Engineer: The target is the RNA polymerase sigma factor 70 region 4 type 2 domain-containing protein from Candidatus Woesearchaeota archaeon, possibly just one domain of it.

Target sequence: MMESESAKIISWFNGLSKEHKLQLVSYFIDELKRLHEVTEQEILGKKEAAIPAGIFDSDTLSSLEAIVKYLKETQKLRFAKIAKLLNRSSKTIWATYHNAVKKMPSSFGFVSSNILIPVSAFSNRSFSTLESLVGFIKDLDYSNHEVALMLRLDDSTIWTIYDRVKRKRGMKH

Starting antibody Fv, numbered sequentially along each chain: VH: QVQLVQSGAEVKKPGASVKVSCKAFGYIFLQAKTHWVRQAPGQGLEWVGWIILATGNTNYAQKFQGRVTMTRDTSISTAYMELSRLRSDDTAVYYCARPEFGEGLREIWGQGTMVTVSS VL: DIQMTQSPSSVSASVGDRVTIACRASESVIDEVNWYQQRPGKAPQLLIYAADSLASGVPSRFSGSGSGTDFTLTINSLQPEDFATYYCQQYGYSPRTFGGGTKLEIK

Predicted structure:
């Protein structure tokens, strides 16, 4: 009976972080496209927004400010949509955007990135925006130093943030 | 579970090249690093470098810079390591390794590929 | 390159013993040290990451500690399957570097 093996696979999948579940599904979509010559649109009907890590290579904007500005200006999303995606109030998103524009009036240009972060990674309010960002990148086997260079922070700051993430996740004894 | 399966053992002469493959079965996070590590007979472990399958970006130990090339084919979830201008001291088992995420961190290692360089 | 100096190079112990293995980095790596177990003829297996965090599926008798330059792996109640070679690795700076290994043998 194949059902017990399917139940084991589903249980394992349900145990993954939200971010890794989404990346796994993205892999299956790519395989379906390759194996069956179908488009992503034929499989899903829509595309989830993602944040290139390169927008955080600045000491001008906070992490949330960079995300909101990128989603508003580059992805052309309405404030209500951004608020829903980030699990925050529209008032907070509006204020964050206006602070971001005040600090950085120009829009992001082309942003090259080795890392794309799904917007859903930032929706869990148990973590700060910076905690979610650092947690995601560190889960991809980057050193503190690599993340520090990427985010223009100190190595010890990255360690502190990731330690906090691990404690909140219950992964540290 | 993810399994990494490497290509078979190779015997090479000094000056030749070898290309080792590492194919993932199961899901993999393409943005995670795939590491290559070698171990000479009776010796310790030595890190060669990593590749990110999603981008093709690499990082090599300086010792191998200029002689190692890591590539990938994401359509078949496969990483490659090519080592050129082989010397007898390149004789080693070559491993690929990747993180696996779930309840806590794991690493999945390939079975190893013995590369023998003999005159 | 950061050198990882591992000691002792070998240790003989009995089932039930506590064993401690040391690893020293030539420069601070904060907490970015892994510990690996390698049984003869097998690929290494991750035991500890980030100096003190237990990898998935690893028995709780294994523990790690340290920060900066000095790190230890402790096996609290040695089991027959623990006789293997153990390696530390730093991953804070490129290239990643391993210690020379510690062979744990049955007395």
């Amino acid at each position: 009976m194949m059902e017990s093996e399917s139940a084991k696979i589903i249980s394992w999948f349900n145990g993954l972080s939200k971010e890794h579940k989404l990346q796994l599904v993205s892999y299956f979509i790519d395989e379906l496209k390759r194996l069956h010559e179908v488009t992503e649109q034929e499989i899903l009907g829509k595309k989830e927004a993602a944040i290139p890590a390169g927008i955080f290579d600045s000491d001008t904007l906070s992490s949330l400010e960079a995300i909101v500005k990128y989603l508003k200006e580059t992805q052309k999303l309405r404030f209500a949509k951004i608020a829903k995606l980030l699990n925050r109030s529209s008032k907070t998103i509006w204020a964050t955007y206006h602070n971001a524009v005040k600090k950085m009036p120009s829009s992001f240009g082309f942003v090259s990135s080795n890392i794309l972060i799904p917007v859903s990674a930032f929706s869990n309010r148990s973590f700060s925006t910076l905690e979610s960002l650092v947690g995601f990148i560190k889960d991809l086997d980057y050193s503190n130093h690599e993340v520090a260079l990427m985010l223009r922070l100190d190595d010890s700051t990255i360690w502190t943030i990731y330690d906090r993430v691990k404690r909140k996740r219950g992964m540290k004894h | 579970q993810v399994q990494l399966v490497q290509s078979g053992a190779e015997v090479k002469k000094p000056g030749a090249s070898v290309k080792v493959s590492c194919k993932a079965f199961g899901y993999i996070f393409l943005q995670a690093k795939t590491h290559w590590v070698r171990q000479a007979p009776g010796q310790g472990l030595e890190w060669v470098g990593w590749i990110i399958l999603a981008t093709g970006n690499t990082n090599y130990a300086q010792k191998f810079q200029g002689r190692v090339t890591m590539t990938r084919d994401t359509s078949i979830s496969t990483a490659y390591m090519e080592l050129s201008r082989l010397r007898s001291d390149d004789t080693a088992v070559y491993y690929c390794a990747r993180p696996e995420f779930g309840e806590g961190l794991r690493e999945i290692w390939g079975q190893g590929t013995m590369v023998t360089v003999s005159s | 390159d950061i050198q990882m100096t591992q000691s002792p190079s070998s240790v003989s112990a009995s089932v039930g013993d506590r064993v401690t293995i040391a690893c020293r980095a030539s420069e601070s790596v904060i907490d970015e040290v892994n510990w690996y177990q390698q049984r003869p003829g097998k690929a290494p297996q991750l035991l500890i990451y980030a100096a003190d965090s237990l990898a998935s599926g690893v028995p709780s008798r294994f523990s790690g500690s340290g920060s900066g330059t000095d790190f230890t792996l402790t096996i609290n109640s040695l089991q027959p399957e623990d006789f293997a070679t153990y390696y530390c690795q730093q991953y804070g700076y490129s290239p990643r570097t391993f210690g020379g290994g510690t062979k744990l043998e049955i007395k």

Analyst: All structures and binding effects here are predictions from scoring modelled interfaces, not measurements.

Engineer: What does VH Gln31→Leu do in the first trial?

Analyst: It is computed to be unfavorable. Gln31, in CDR-H1, hydrogen-bonds to the backbone of target Leu116. The variant cannot be placed reliably, but leucine has no amide to make that bond, which may explain the loss.

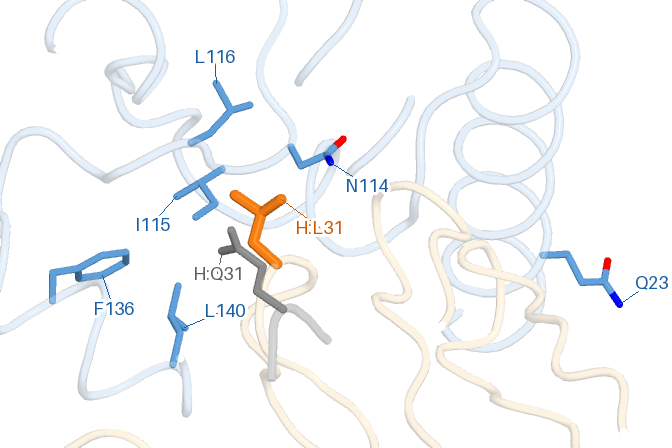
VH Gln31→Leu near target Leu116 and Leu140, with the old side chain gray, the new one orange and target residues blue. Only one of the repeated predictions is pictured each time, with dashes for its possible hydrogen bonds; a bond that most other predictions lack is treated as absent in the text.

Engineer: How about VH Lys33→Asn + VH Phe101→Asn?

Analyst: The modelled interface deteriorates. Lys33 forms a salt bridge with target Glu146, hydrogen-bonds to the Asp141 backbone and rests against Asp141 and Tyr142. Phe101 lies against target Asp139. Losing the positive charge plausibly hurts, though the new pose is uncertain and neither mutation is isolated.

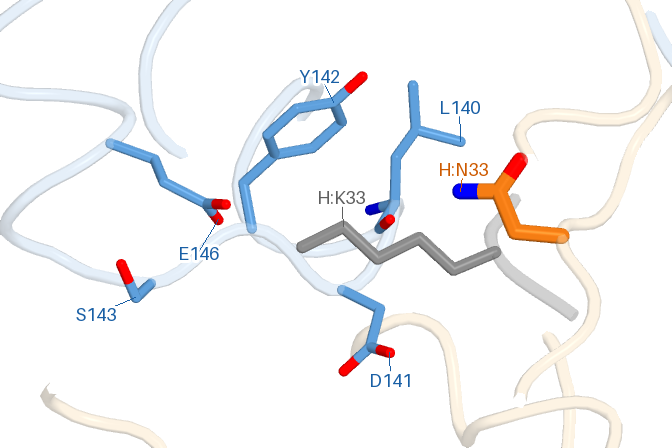
VH Lys33→Asn, overlaid on the earlier pose, near target Asp141, Tyr142 and Glu146.

Engineer: And VL Ser53→Lys?

Analyst: It is inferior by the score. Ser53, in CDR-L2, only grazes target Lys166. Two neighboring lysines could repel each other, but there is no dependable pose to confirm this.

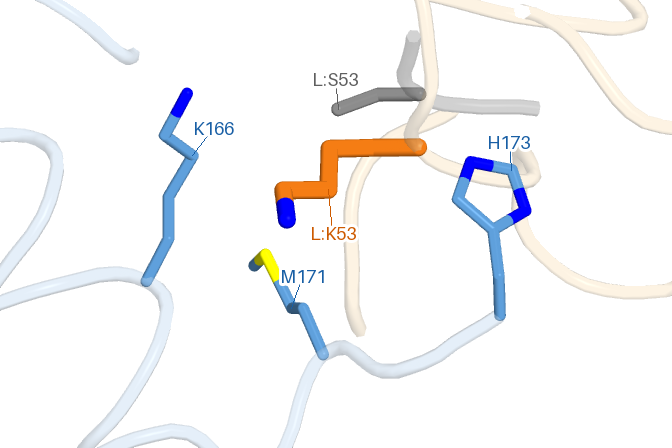
VL Ser53→Lys near target Lys166, Met171 and His173.

Engineer: What happens with VH Tyr27→Val?

Analyst: That is expected to reduce affinity. VH Tyr27 has no stable target contact and the variant's placement is unclear, so contacts do not explain the result.

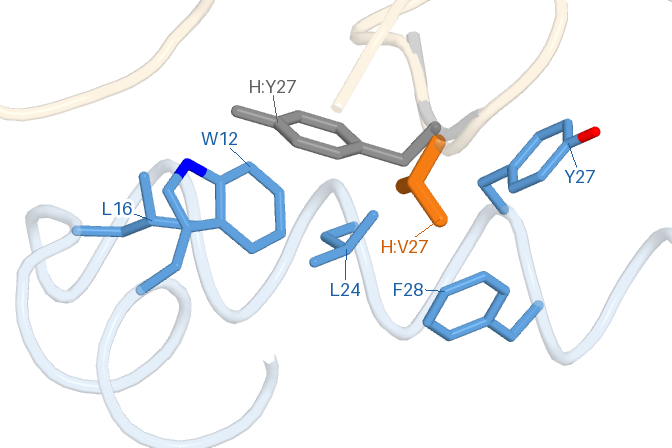
VH Tyr27→Val, overlaid on the earlier pose, with target Trp12, Leu24 and Phe28.

Engineer: What about VH Tyr27→Leu + VL Tyr91→Phe?

Analyst: The score is essentially unchanged, so the starting design remains the template, our running best. VL Tyr91 only brushes target Ser143, and the variant has no reliable pose. Perhaps that tyrosine's hydroxyl is dispensable and leucine supports CDR-H1 better than valine, although opposing effects could also cancel.

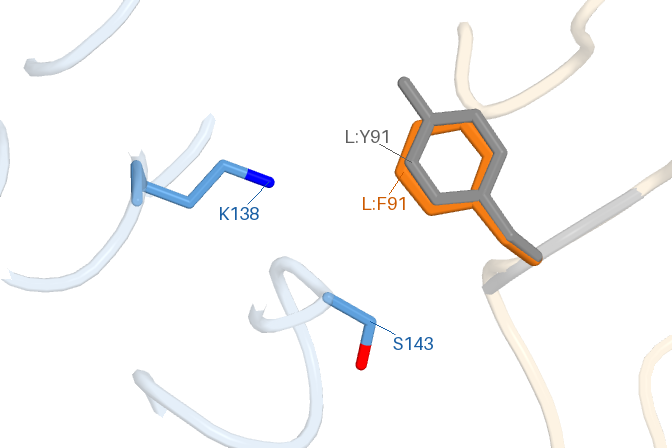
VL Tyr91→Phe, overlaid on the earlier pose, near target Lys138 and Ser143.

Engineer: How does VH Gly102→Ser + VL Glu32→His fare?

Analyst: The pair is computed to be unfavorable. Gly102 makes no consistent contact, whereas Glu32 forms a salt bridge with target Lys138, sits against Ser143 and Asn144, and hydrogen-bonds to the Asn144 backbone. Removing that carboxylate is the likelier cause, though the mutations come together and the resulting pose is uncertain.

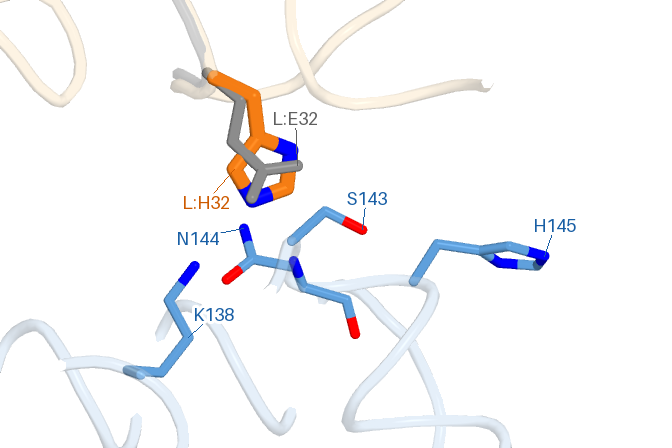
VL Glu32→His, overlaid on the earlier pose, near target Lys138, Ser143 and Asn144.

Engineer: What does VL Ser53→Asp give?

Analyst: The modelled interface improves greatly, and this becomes the template. Where serine hardly reaches target Lys166, aspartate forms a salt bridge with it. Charge complementarity would explain both this gain and the setback with lysine. The pose also shifts, so the bridge may not account for everything.

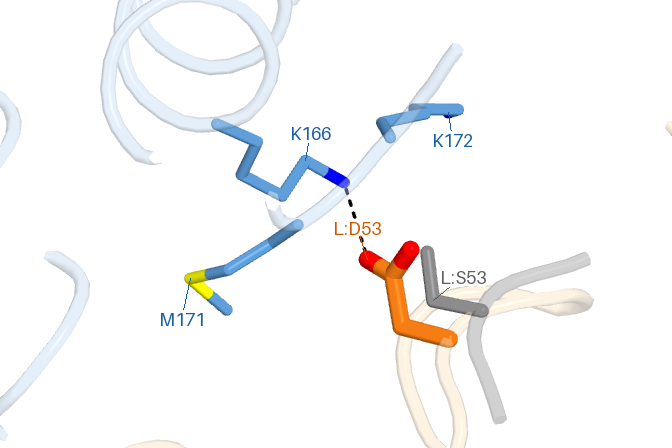
VL Ser53→Asp near target Lys166, Met171 and Lys172.

Engineer: And VH Ala32→Gln + VH Lys33→Arg?

Analyst: This variant is superior by the score, and both mutations carry forward. Ala32 only skims target Leu140, while the longer glutamine nestles against it and hydrogen-bonds to the backbone of target Asp139. Arg33 retains lysine's contacts, and VL Ile30 gains contact with target Asp155. Glutamine's added reach is a plausible contributor, but the trial cannot divide the credit.

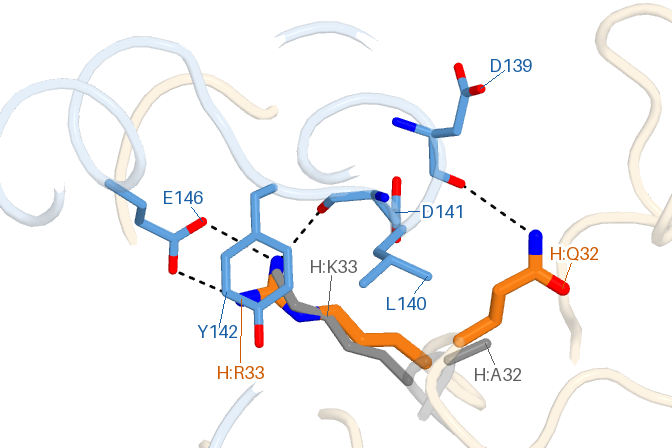
VH Ala32→Gln + VH Lys33→Arg near target Asp139, Leu140, Asp141 and Glu146.

Engineer: What is the effect of VH Pro99→Arg?

Analyst: It is expected to enhance affinity and joins the template. Proline, in CDR-H3, rests against target Asp141. Arginine keeps that contact and adds a salt bridge to the same aspartate, which VH His35 and VL Arg96 also engage. This apparently outweighs the loss of a bridge that VL Asp53 makes to target Lys172 in the preceding template.

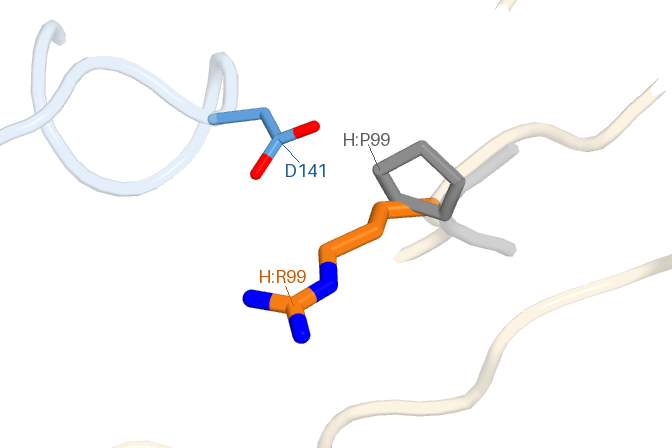
VH Pro99→Arg beside target Asp141.

Engineer: How about VH Phe101→Gly?

Analyst: It is computed to be about neutral, and the template keeps phenylalanine. Glycine gives up the contact with target Asp139, while VL Asp53 regains its bridge to target Lys172. Either the ring contributes little or the recovered bridge may compensate.

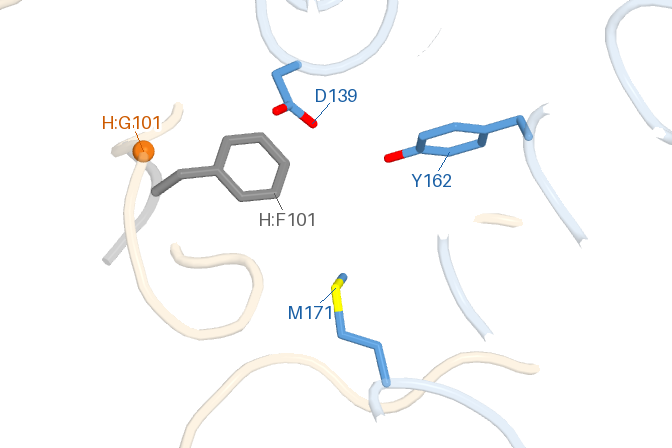
VH Phe101→Gly with target Asp139, Tyr162 and Met171.

Engineer: What comes of VL Glu32→Thr?

Analyst: The modelled interface deteriorates sharply. Threonine loses the salt bridge to target Lys138 and the bond to the Asn144 backbone, leaving only faint contact with Ser143 and Asn144. A new hydrogen bond from VL Asp31 to target Asn144 does not make up for it. Glutamate's charge and reach appear important, consistent with the histidine variant.

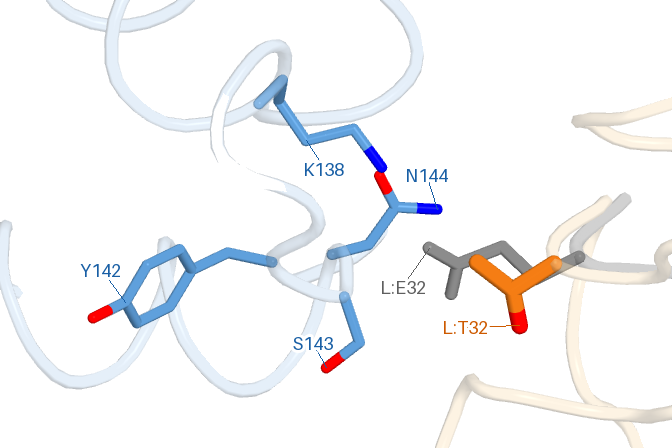
VL Glu32→Thr near target Lys138, Ser143 and Asn144.

Engineer: And VH Arg33→Ser?

Analyst: By the score, it is far inferior. Arg33 pairs with target Glu146, bonds to the Asp141 backbone and lies along Tyr142. No trustworthy pose emerges for serine, but a short, neutral side chain probably cannot span those partners. The same reasoning fits the earlier asparagine variant.

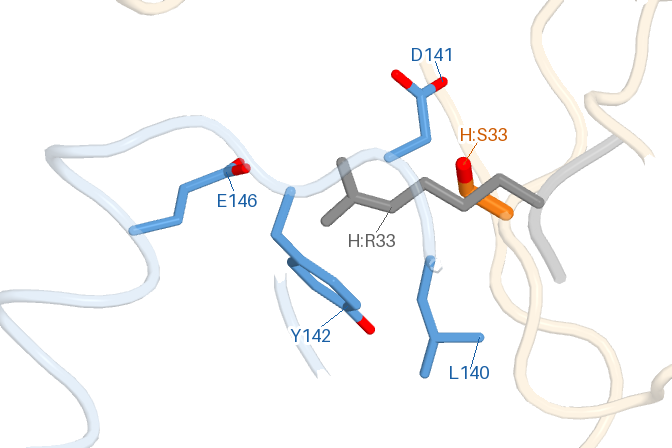
VH Arg33→Ser near target Asp141, Tyr142 and Glu146.

Engineer: Where does VL Ile30→Lys + VL Asp52→Tyr land?

Analyst: Together they are expected to reduce affinity. Ile30 fits against target Asp155 and Trp159, whereas lysine merely brushes Asp155 and Ser156, forming no salt bridge. Asp52 bridges to target Lys172 in the starting design, but here neither it nor tyrosine holds a steady contact. Lost hydrophobic packing on the tryptophan is a reasonable explanation, though Tyr52 could share the blame.

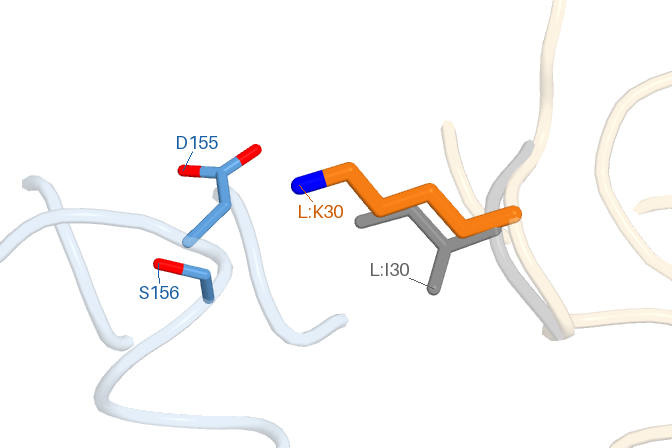
VL Ile30→Lys near target Asp155 and Ser156, with the old binder overlaid on the new pose.

Engineer: What about VH Thr55→Asp?

Analyst: The modelled interface is neither clearly better nor worse, so threonine stays. It lightly touches target Ser113 and Asn114 from CDR-H2, and aspartate just grazes Asn114. Such marginal contact probably leaves little to gain or lose.

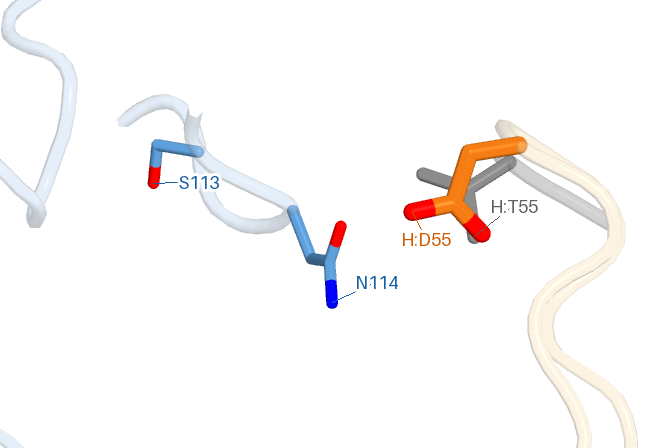
VH Thr55→Asp near target Ser113 and Asn114.

Engineer: How does VH His35→Lys + VL Asp53→Thr compare?

Analyst: It is computed to be strongly unfavorable. Lys35 replaces histidine's hydrogen bond to target Asp141 with a salt bridge, but Thr53 loses the bridge to target Lys166. VH Glu107 also ends up near target Asp141, bringing like charges together. Elsewhere, VH Gln31 loses its packing against target Leu140, VL Ile30 its packing against target Asp155, and VL Gly92 its backbone hydrogen bond to target Ser143. Removing Asp53 likely matters, given its earlier benefit, but Lys35 may also disturb the fit.

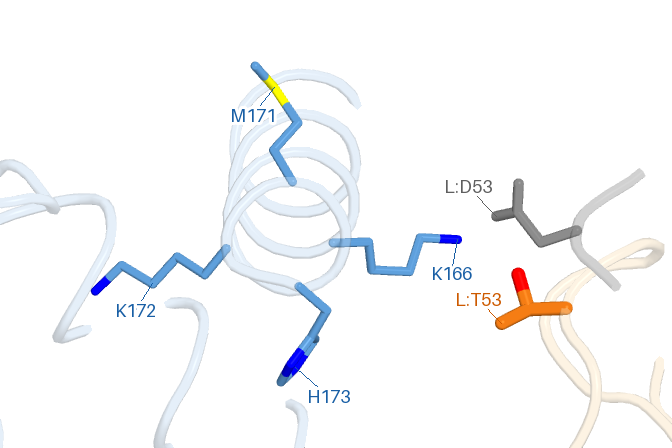
VL Asp53→Thr near target Lys166, Met171 and Lys172.

Engineer: Which design is best overall?

Analyst: The template carrying VH Ala32→Gln + VH Lys33→Arg + VH Pro99→Arg + VL Ser53→Asp. It is far superior to the start by the score, and its interface is predicted with confidence.

Final sequence: VH: QVQLVQSGAEVKKPGASVKVSCKAFGYIFLQQRTHWVRQAPGQGLEWVGWIILATGNTNYAQKFQGRVTMTRDTSISTAYMELSRLRSDDTAVYYCARREFGEGLREIWGQGTMVTVSS VL: DIQMTQSPSSVSASVGDRVTIACRASESVIDEVNWYQQRPGKAPQLLIYAADDLASGVPSRFSGSGSGTDFTLTINSLQPEDFATYYCQQYGYSPRTFGGGTKLEIK

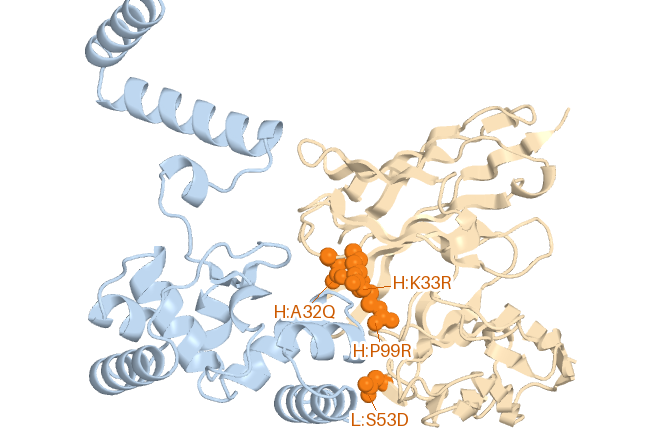
The final complex, with the target pale blue, the binder pale orange and side chains that differ from the start as orange spheres.

Engineer: So what does this target want from a binder?

Analyst: The predictions favor charges matched to each patch. For the target's acidic Asp141 and Glu146, that means long, positive side chains at VH 33 and VH 99, alongside VL Arg96 and a hydrogen bond from VH His35. For its basic Lys138 and Lys166, it means glutamate at VL 32 and aspartate at VL 53, respectively.

Around these, the favored design has glutamines at VH 31 and 32 bonding to the target backbone. Hydrophobic packing comes from VL Ile30 on target Trp159 and VH Phe29 on target Phe136 and Leu140, though no trial isolates either. VH 55 and VH 101 tolerate aspartate and glycine, respectively.

The predictions argue against short, neutral residues at VH 33 or VL 32, a positive charge or loss of the acid at VL 53, leucine at VH 31 and valine at VH 27.